# An antibody against a helical face of a bacterial monooxygenase

Let us begin with a glutamate. It sat on a helix of our target, a bacterial antibiotic biosynthesis monooxygenase, where two aromatic rings and an arginine from an antibody Fv met it. All effects on binding here were inferred from computer models of the complex, so neither structures nor outcomes were measured.

The target: MILEHAILPVVPGREAEFEAAFAEALTIISGMPGFVDLTLSRSIETPNAYLLLVHWERVEDHDPGFREAPEYGRWRELLHGHYEPFPVVEHFRQVASIGMSSEPAGADAREPADADGIHPTSAAATR

The starting design: VH: EVQLVESGGGLVKPGGSLRLSCAASGFTFSDYTMHWVRQTPEKRLEWVATIFPSGSYTYFPDSVKGRFTISRDNAKNSLYLQMNSLRAEDTAVYYCARFAANEDGQLILYMSVWGQGTTVTVSS VL: DIVMTQTPLSLSVTPGQPASISCKSSQRLSNNKGFTFLNWYLQKPGQSPQLLIYYVSNRFSGVPDRFSGSGSGTDFTLKISRVEAEDVGVYYCMQILLGTRTFGGGTKVEIK

Modelled complex:
Amino acid sequence: MILEHAILPVVPGREAEFEAAFAEALTIISGMPGFVDLTLSRSIETPNAYLLLVHWERVEDHDPGFREAPEYGRWRELLHGHYEPFPVVEHFRQVASIGMSSEPAGADAREPADADGIHPTSAAATR
Amino acid sequence: EVQLVESGGGLVKPGGSLRLSCAASGFTFSDYTMHWVRQTPEKRLEWVATIFPSGSYTYFPDSVKGRFTISRDNAKNSLYLQMNSLRAEDTAVYYCARFAANEDGQLILYMSVWGQGTTVTVSS
Amino acid sequence: DIVMTQTPLSLSVTPGQPASISCKSSQRLSNNKGFTFLNWYLQKPGQSPQLLIYYVSNRFSGVPDRFSGSGSGTDFTLKISRVEAEDVGVYYCMQILLGTRTFGGGTKVEIK
């Protein structure tokens, strides 16, 4: 399983339109061979920046697979006009994981971590 | 208190035109993607049009593409459907519907709020 | 386009008995991971459609737990474990894939 990572710099003031376009784009990418799941997160510090994380079975399922598919044309039409500048896309293999980020916040009411707790598996990329 | 109210339905002859309106209240209309969905006399539901929050992007099924136009006026909290070259098969109750945009950090692909509908009859 | 076929067209159910509604797509809606944009709506008599189940199996807010959804690929099912009088109406499945949106033909549920 491979992680696709991108910081998406959305033109300020276009966030609602981008989020609507991305919701539509989910129906495209979720049907692609090798797609596993994705998350889209909005930056707290930079409200027009978004973190895109996509899990693929293999890197080839994303590039060239998705990128050369007919469906990619619609993905590009929906999304690419919202970016300034155009994002950089990278792929990662997982090296380590501890304290899975998918755990509900209230699943165990143990003490919170220190102010800057360590979460190596769900790192938000700082660009 | 969230409401959508359609209007502008009526009887029209084949080849005619009609403009539907949808008034929104109780939410920030400009944040939401909107749909028109119709229900035929046989009780079939058919998606008819989609418009994004700013109005910049629109989508239609092939059955109405080129004949129907969707627009919005965010200052008036209003959604519109312009229907041209009407046919008998366009006879239906027309609903406006809101997509849930972002709830608890999730993008949503379902229609959580529907209007009560307005009836369009296309008949000779 | 993707055709959604619902069966049966109608059900007449004794109160308290289970009901099951099938929705079948003309092409696969999910990969092997089972994630699918398939929703169920209920239209009660004289009302507009209301969201019941989203993404195959998730109950929308306020929907009783007697409603459950399941399925993958091309075959999807809505079950009502114990039908009540308020469950009368027409049930529609709906898919969203590759920017298209299609509804099933509907299944009318009535109480005997």
């Amino acid at each position: 399983m491979i992680l696709e990572h991108a910081i998406l710099p959305v033109v300020p003031g276009r966030e609602a339109e981008f989020e609507a376009a991305f919701a539509e784009a989910l129906t495209i990418i979720s049907g692609m061979p090798g797609f596993v799941d994705l998350t889209l997160s909005r930056s707290i510090e930079t409200p027009n920046a978004y973190l895109l994380l996509v899990h693929w079975e293999r890197v080839e399922d994303h590039d060239p697979g998705f990128r050369e598919a007919p469906e990619y044309g619609r993905w590009r039409e929906l999304l690419h006009g919202h970016y300034e500048p155009f994002p950089v896309v990278e792929h990662f293999r997982q090296v380590a994981s501890i304290g899975m980020s998918s755990e509900p916040a209230g699943a165990d009411a143990r003490e919170p971590a220190d102010a800057d707790g360590i979460h190596p598996t769900s790192a938000a990329a700082t660009r | 208190e969230v409401q959508l109210v359609e209007s502008g339905g009526g009887l029209v002859k084949p080849g005619g035109s009609l403009r539907l309106s949808c008034a929104a209240s109780g939410f920030t209309f400009s944040d939401y993607t909107m749909h028109w969905v119709r229900q035929t006399p046989e009780k079939r539901l058919e998606w008819v049009a989609t418009i994004f929050p700013s109005g910049s992007y629109t989508y239609f099924p092939d059955s109405v593409k080129g004949r129907f136009t969707i627009s919005r006026d965010n200052a008036k909290n209003s959604l519109y459907l312009q229907m041209n070259s009407l046919r008998a098969e366009d006879t239906a109750v027309y609903y406006c519907a809101r997509f849930a945009a972002n709830e608890d950090g999730q993008l949503i692909l379902y229609m959580s709020v529907w209007g009560q509908g307005t009836t369009v009859t296309v008949s000779s | 386009d993707i055709v959604m076929t619902q069966t049966p067209l109608s059900l007449s159910v004794t109160p308290g008995q289970p009901a099951s509604i099938s929705c079948k797509s003309s092409q696969r809606l999910s990969n092997n991971k089972g994630f699918t944009f398939l929703n169920w709506y209920l239209q009660k008599p004289g009302q507009s459609p209301q969201l019941l189940i989203y993404y195959v199996s998730n109950r929308f807010s306020g929907v009783p737990d007697r409603f459950s959804g399941s399925g993958s690929g091309t075959d999807f099912t809505l079950k009502i474990s114990r039908v009540e009088a308020e469950d009368v109406g027409v049930y529609y499945c709906m898919q969203i894939l590759l920017g298209t949106r299609t509804f099933g033909g509907g299944t009318k549920v009535e109480i005997k």

H: and L: mark the antibody's heavy and light chains, each numbered sequentially, and target residues have no prefix. Our glutamate was E24. Each candidate was compared with the working design, the best one up to that point.

## H:F52P

The first change put proline in place of H:F52 in CDR-H2, whose ring lay across E17, A20, A21, E24 and L78. Set against the working design, the variant was a far weaker predicted binder.

The complex could not be modelled reliably. Proline probably covered much less of the helix, and it may also have distorted the loop.

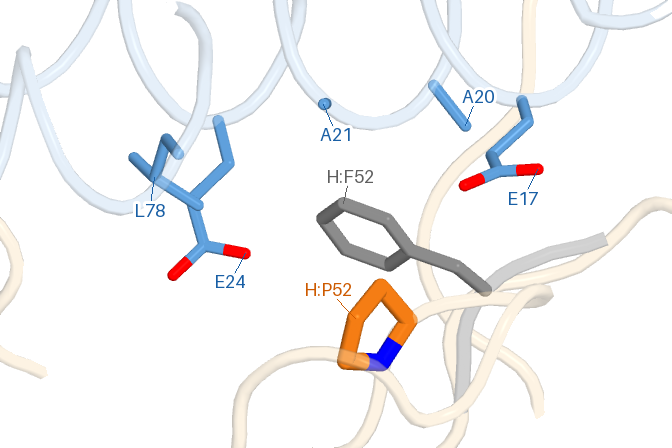
H:F52P beside E17, A20, A21, E24 and L78, with the old side chain gray, the new one orange and target residues blue. Here and below, any dashes link polar atoms that lie close in one sampled model; the text counts only contacts that most of the models share.

## L:G99S

In CDR-L3, L:G99 only grazed E24, T27 and R74. Given a serine there, predicted binding stayed about level, and the glycine was kept.

The serine hydrogen-bonded to R74 in a shifted pose, while H:Y59 lost R74 and L78, and L:F37 lost L26. Gains and losses may have cancelled.

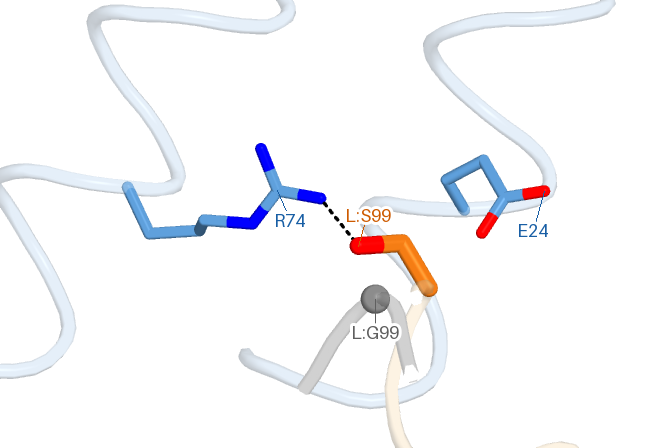
L:G99S near E24 and R74, with the old binder overlaid on the new pose.

## H:Y59F

H:Y59 in CDR-H2 rested against E24, R74 and L78, and phenylalanine removed just its hydroxyl. In the models, this seemed binding-neutral, and it was not adopted.

The ring still met E24 but left R74 and L78, suggesting that those two contacts and the hydroxyl contributed little.

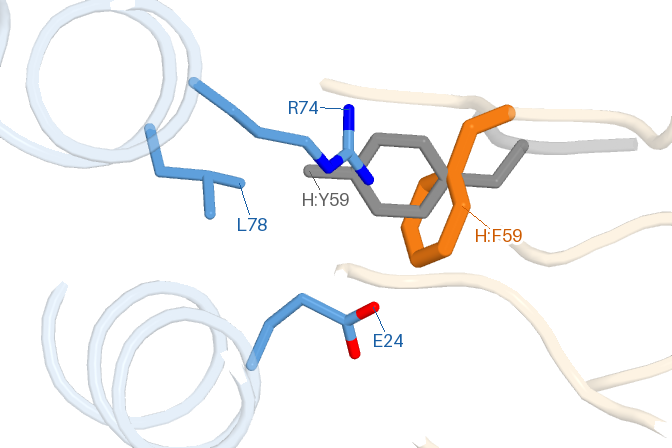
H:Y59F with target residues E24, R74 and L78.

## L:R101E

L:R101 in CDR-L3 formed a salt bridge with E24, and glutamate reversed its charge. Applied to the working design, this change strongly disfavored predicted binding.

No trustworthy pose emerged. The simplest reading was that an attraction had been lost, with two negative charges now liable to repel each other.

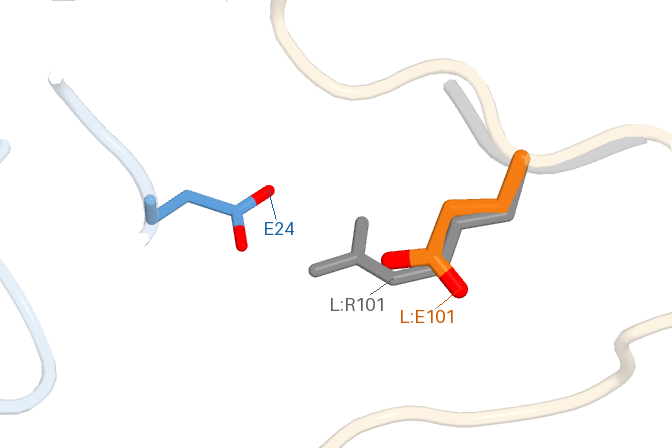
L:R101E near E24, with the variant overlaid on the earlier design's pose.

## H:P53N

Back in CDR-H2, H:P53 nestled against E17 and A20. The asparagine variant, compared with the working design, was predicted to bind far more weakly.

Its placement on the target was uncertain. Proline offers a compact nonpolar ring and restrains the backbone, and a flexible, polar residue probably did neither job.

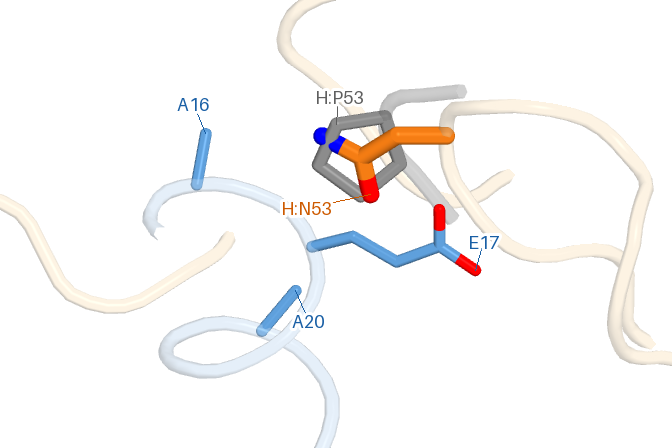
H:P53N with target residues A16, E17 and A20.

## L:F37E

L:F37 in CDR-L1 covered L26, T27 and S30. With glutamate in its place, predicted binding dropped.

The model was too uncertain to assign new contacts. A carboxylate is costly to take out of water, so it probably made a poor substitute for a ring lying on leucine and threonine.

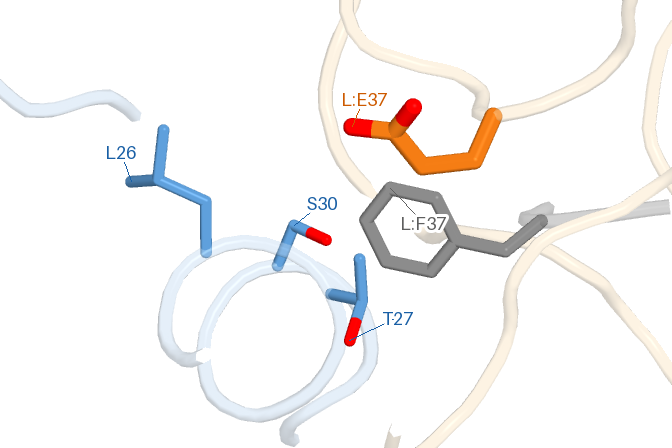
L:F37E with target residues L26, T27 and S30.

## H:L107E

The next candidate placed glutamate at H:L107 in CDR-H3, where leucine touched F22, A23 and L26. By the predictions, this seemed to hurt binding badly.

No dependable arrangement was found. The leucine's partners were all nonpolar, and presumably offered nothing to compensate for burying a charge.

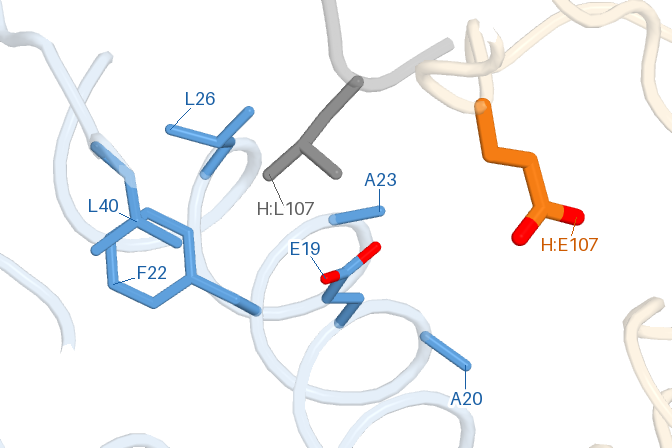
H:L107E overlaid on the earlier design's pose, among E19, A20, F22, A23, L26 and L40.

## L:R101L

Here L:R101, the salt-bridge partner of E24, became an uncharged leucine. In the working design, this heavily disfavored computed binding.

Again the pose was unresolved. Since both a neutral and an acidic replacement fared so poorly, repulsion could not be the whole story. The salt bridge itself probably mattered.

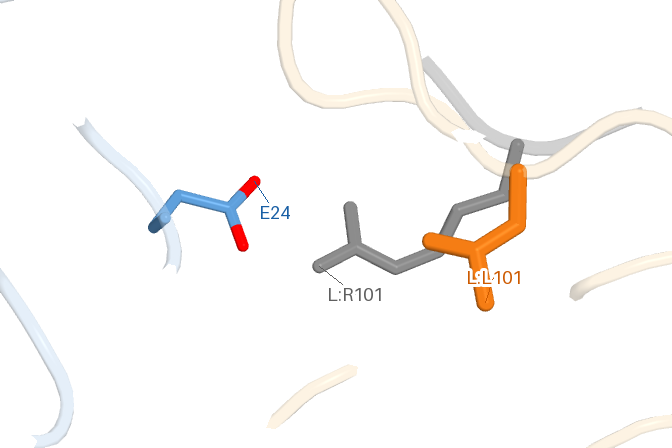
L:R101L near E24, with the variant superposed on the earlier design's pose.

## L:L97D

L:L97 in CDR-L3 merely brushed T27, and this candidate made it aspartate. Set against the working design, the variant was a far stronger predicted binder, and it took over that role.

The aspartate itself only skimmed E24 and T27. Its neighbors, however, engaged E24, L:L98 by packing and L:G99 through a backbone hydrogen bond. Meanwhile H:Y59 lost R74 and L78, and H:L107 lost F22. The benefit was probably indirect, with aspartate favoring a loop shape that fitted around E24.

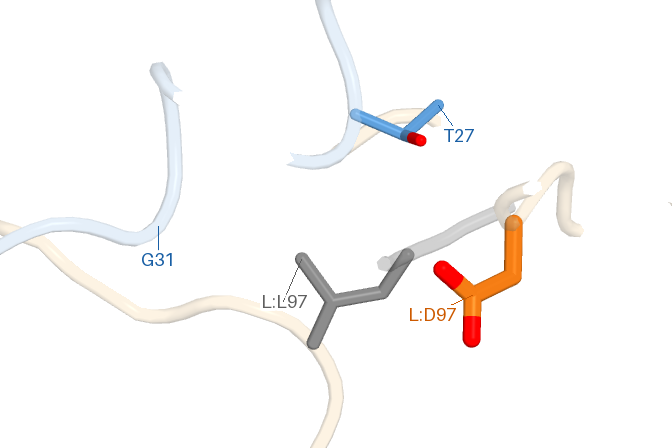
L:L97D with target residues T27 and G31.

## L:F37Y

With L:L97D in place, tyrosine added a hydroxyl to L:F37, the ring on L26, T27 and S30. Given that change, modelled binding fell sharply.

The ring kept L26 and T27 but lost S30, and the bond from L:G99 to E24 disappeared. New heavy-chain hydrogen bonds to E17 and E19 evidently did not compensate. Together with the glutamate result, this suggested a position that tolerated polar groups poorly.

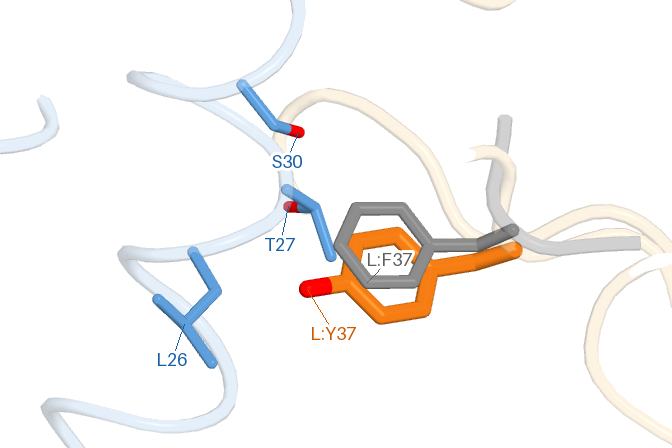
L:F37Y with target residues L26, T27 and S30.

## H:S112G

H:S112 in CDR-H3 had no lasting contact with the target. Trimming it to glycine seemed neutral for predicted binding, so serine stayed.

Glycine made no stable contact either. H:S56 gained a backbone hydrogen bond to E17, apparently too little to matter here.

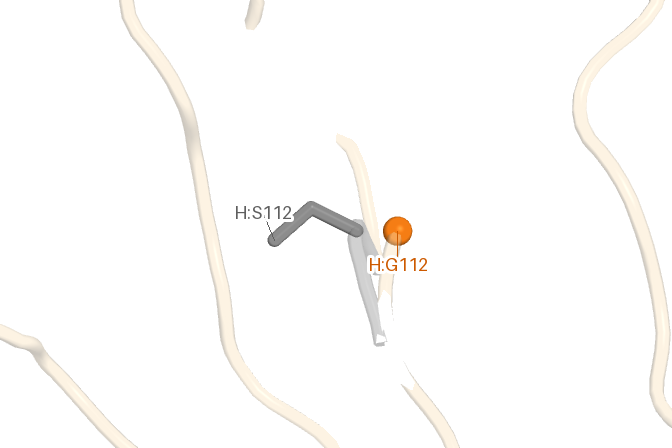
H:S112G with the old binder overlaid on the new pose and no target residue near enough to draw.

## H:Y57Q

H:Y57 in CDR-H2 lightly touched E17 and E77. Applied to the working design, a change to glutamine favored predicted binding, and it was carried forward with L:L97D.

Glutamine only grazed E17, but the pose shifted, and neighboring H:S56 gained packing and a backbone hydrogen bond with that residue. Removing a bulky, little-used ring may have let the loop settle closer.

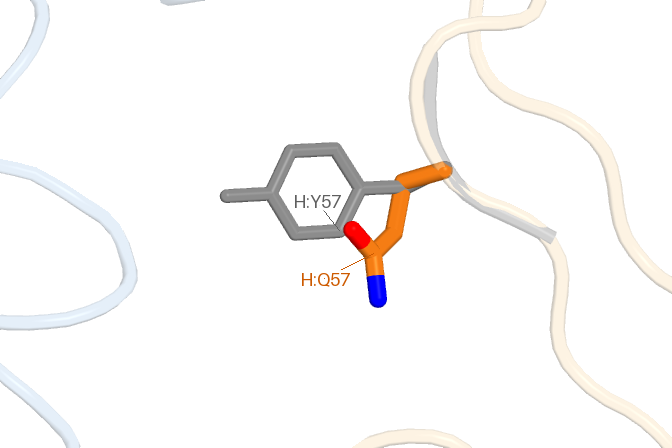
H:Y57Q with the old binder superposed on the new pose and no target residue in drawing range.

## H:Y32S

In CDR-H1, H:Y32 made no persistent contact with the target. The serine variant was a weaker predicted binder than the working design.

Serine did not engage the target either. As the pose moved, H:D31 met A16 and H:L109 met A23, but H:S56 lost its packing on E17 and L:G99 its bond to E24. The tyrosine may have supported the loops from within the antibody.

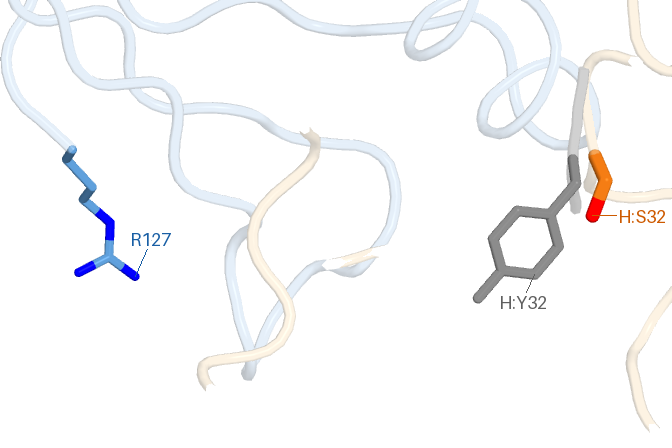
H:Y32S with target residue R127.

## H:P53I

H:P53, which by now lay against A16 and A20, was changed to isoleucine. Predicted binding dropped steeply.

Isoleucine touched A16 and E17 but not A20. In the shifted pose, CDR-H2 gained contacts with L78 while H:S56 lost its hold on E17. Nonpolar character alone apparently could not replace proline's shape and backbone restraint.

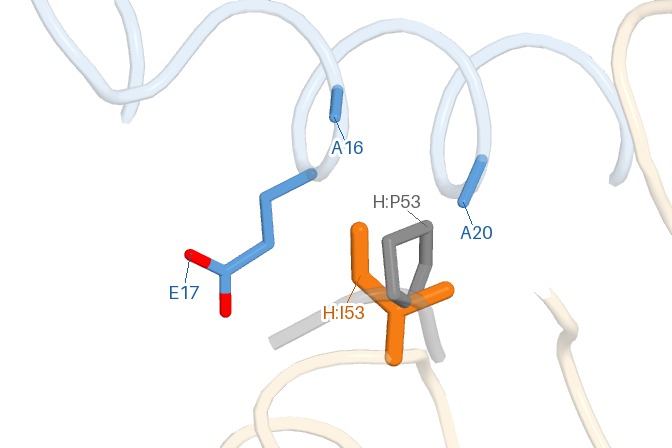
H:P53I with target residues A16, E17 and A20.

## H:S112G

H:S112, still without a steady target partner, was again changed to glycine, now in a design carrying L:L97D/H:Y57Q. In the models it seemed binding-neutral, and it was set aside.

Glycine stayed unengaged, the pose moved, and L:L98 lost contact with L78. In both backgrounds, the serine side chain appeared to matter little.

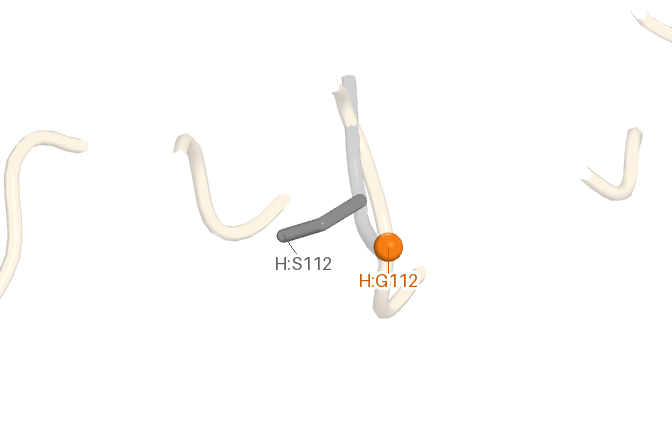
H:S112G, with no target residue close enough to show.

## H:Y110G

H:Y110 in CDR-H3 had no consistent target contact, and glycine removed its side chain entirely. Made in the working design, this change favored computed binding and was kept.

Glycine formed no steady contact of its own, but the pose shifted. H:F99 and H:L109 came onto A23, H:L107 moved from A23 to E19, and L:L98 left L78. Extra room or backbone freedom may have helped CDR-H3 fit the helix.

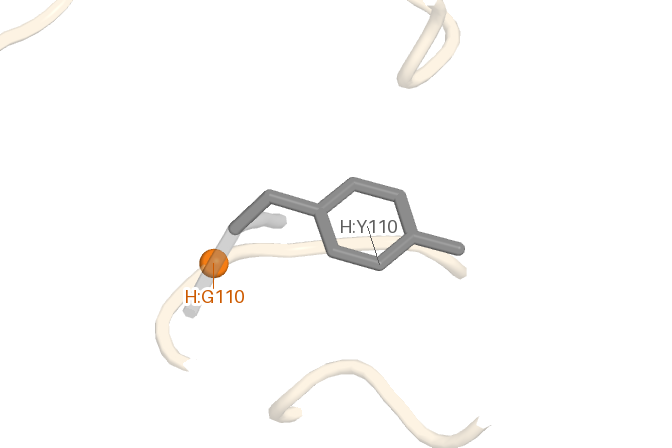
H:Y110G, with no target residue near enough to draw.

## H:P53L

In the updated working design, H:P53 touched A16, E17 and A20. The leucine variant, set against it, was a far weaker predicted binder.

Leucine kept A16 and made a backbone hydrogen bond to E17, but lost A20. With the pose displaced, H:S56 gave up its packing and backbone bond to E17, and H:F99 left A23. As with asparagine and isoleucine, the likely cost was losing proline's compact, rigid ring.

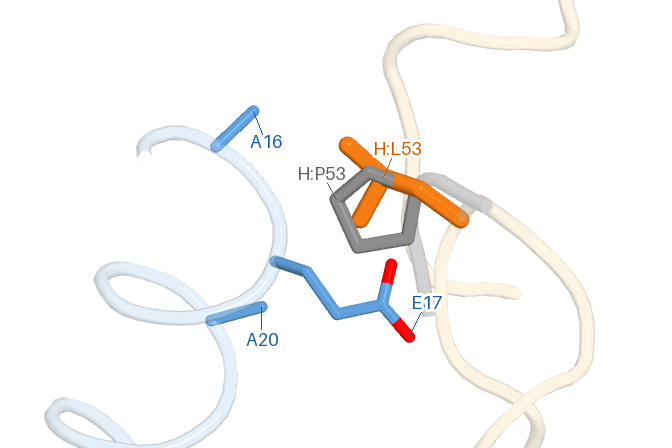
H:P53L with target residues A16, E17 and A20.

## L:L97D/H:Y57Q/H:Y110G

The best design overall combined these three changes. It was predicted to bind far better than the start, and its interface was modelled with confidence.

Its sequence: VH: EVQLVESGGGLVKPGGSLRLSCAASGFTFSDYTMHWVRQTPEKRLEWVATIFPSGSQTYFPDSVKGRFTISRDNAKNSLYLQMNSLRAEDTAVYYCARFAANEDGQLILGMSVWGQGTTVTVSS VL: DIVMTQTPLSLSVTPGQPASISCKSSQRLSNNKGFTFLNWYLQKPGQSPQLLIYYVSNRFSGVPDRFSGSGSGTDFTLKISRVEAEDVGVYYCMQIDLGTRTFGGGTKVEIK

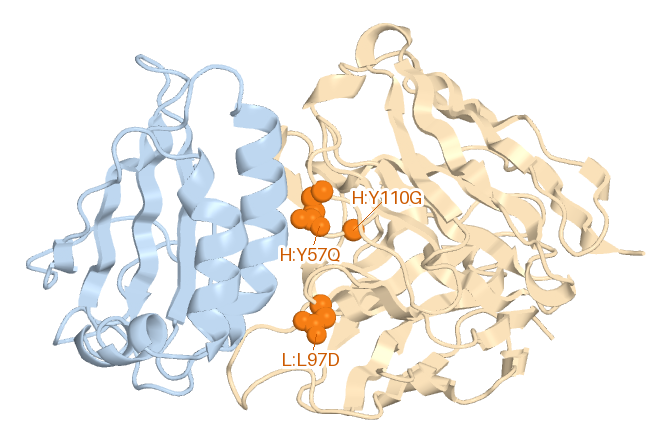
The whole final complex, with the target pale blue, the binder pale orange and the side chains changed by L:L97D/H:Y57Q/H:Y110G as orange spheres.

So what did this target want? At E24, the predictions favored a positive partner, L:R101, supported by L:L98 and the backbone of L:G99. Around A20, they favored an aromatic ring at H:F52 and proline at H:P53, with the small polar H:S54 and H:S56 bonding to E17. Farther along, nonpolar side chains carried the interface: H:F99 and H:L109 on A23, and L:F37 on L26, T27 and S30.

The predictions also favored aspartate, glutamine and glycine in place of L:L97, H:Y57 and H:Y110, apparently because their neighbors then fitted better. That was no license to trim every side chain lacking a target contact, as H:Y32S showed. The other changes to avoid, by these models, were removing the arginine opposite E24, replacing H:F52 with proline, giving up H:P53, putting an acid at H:L107, and adding polarity at L:F37.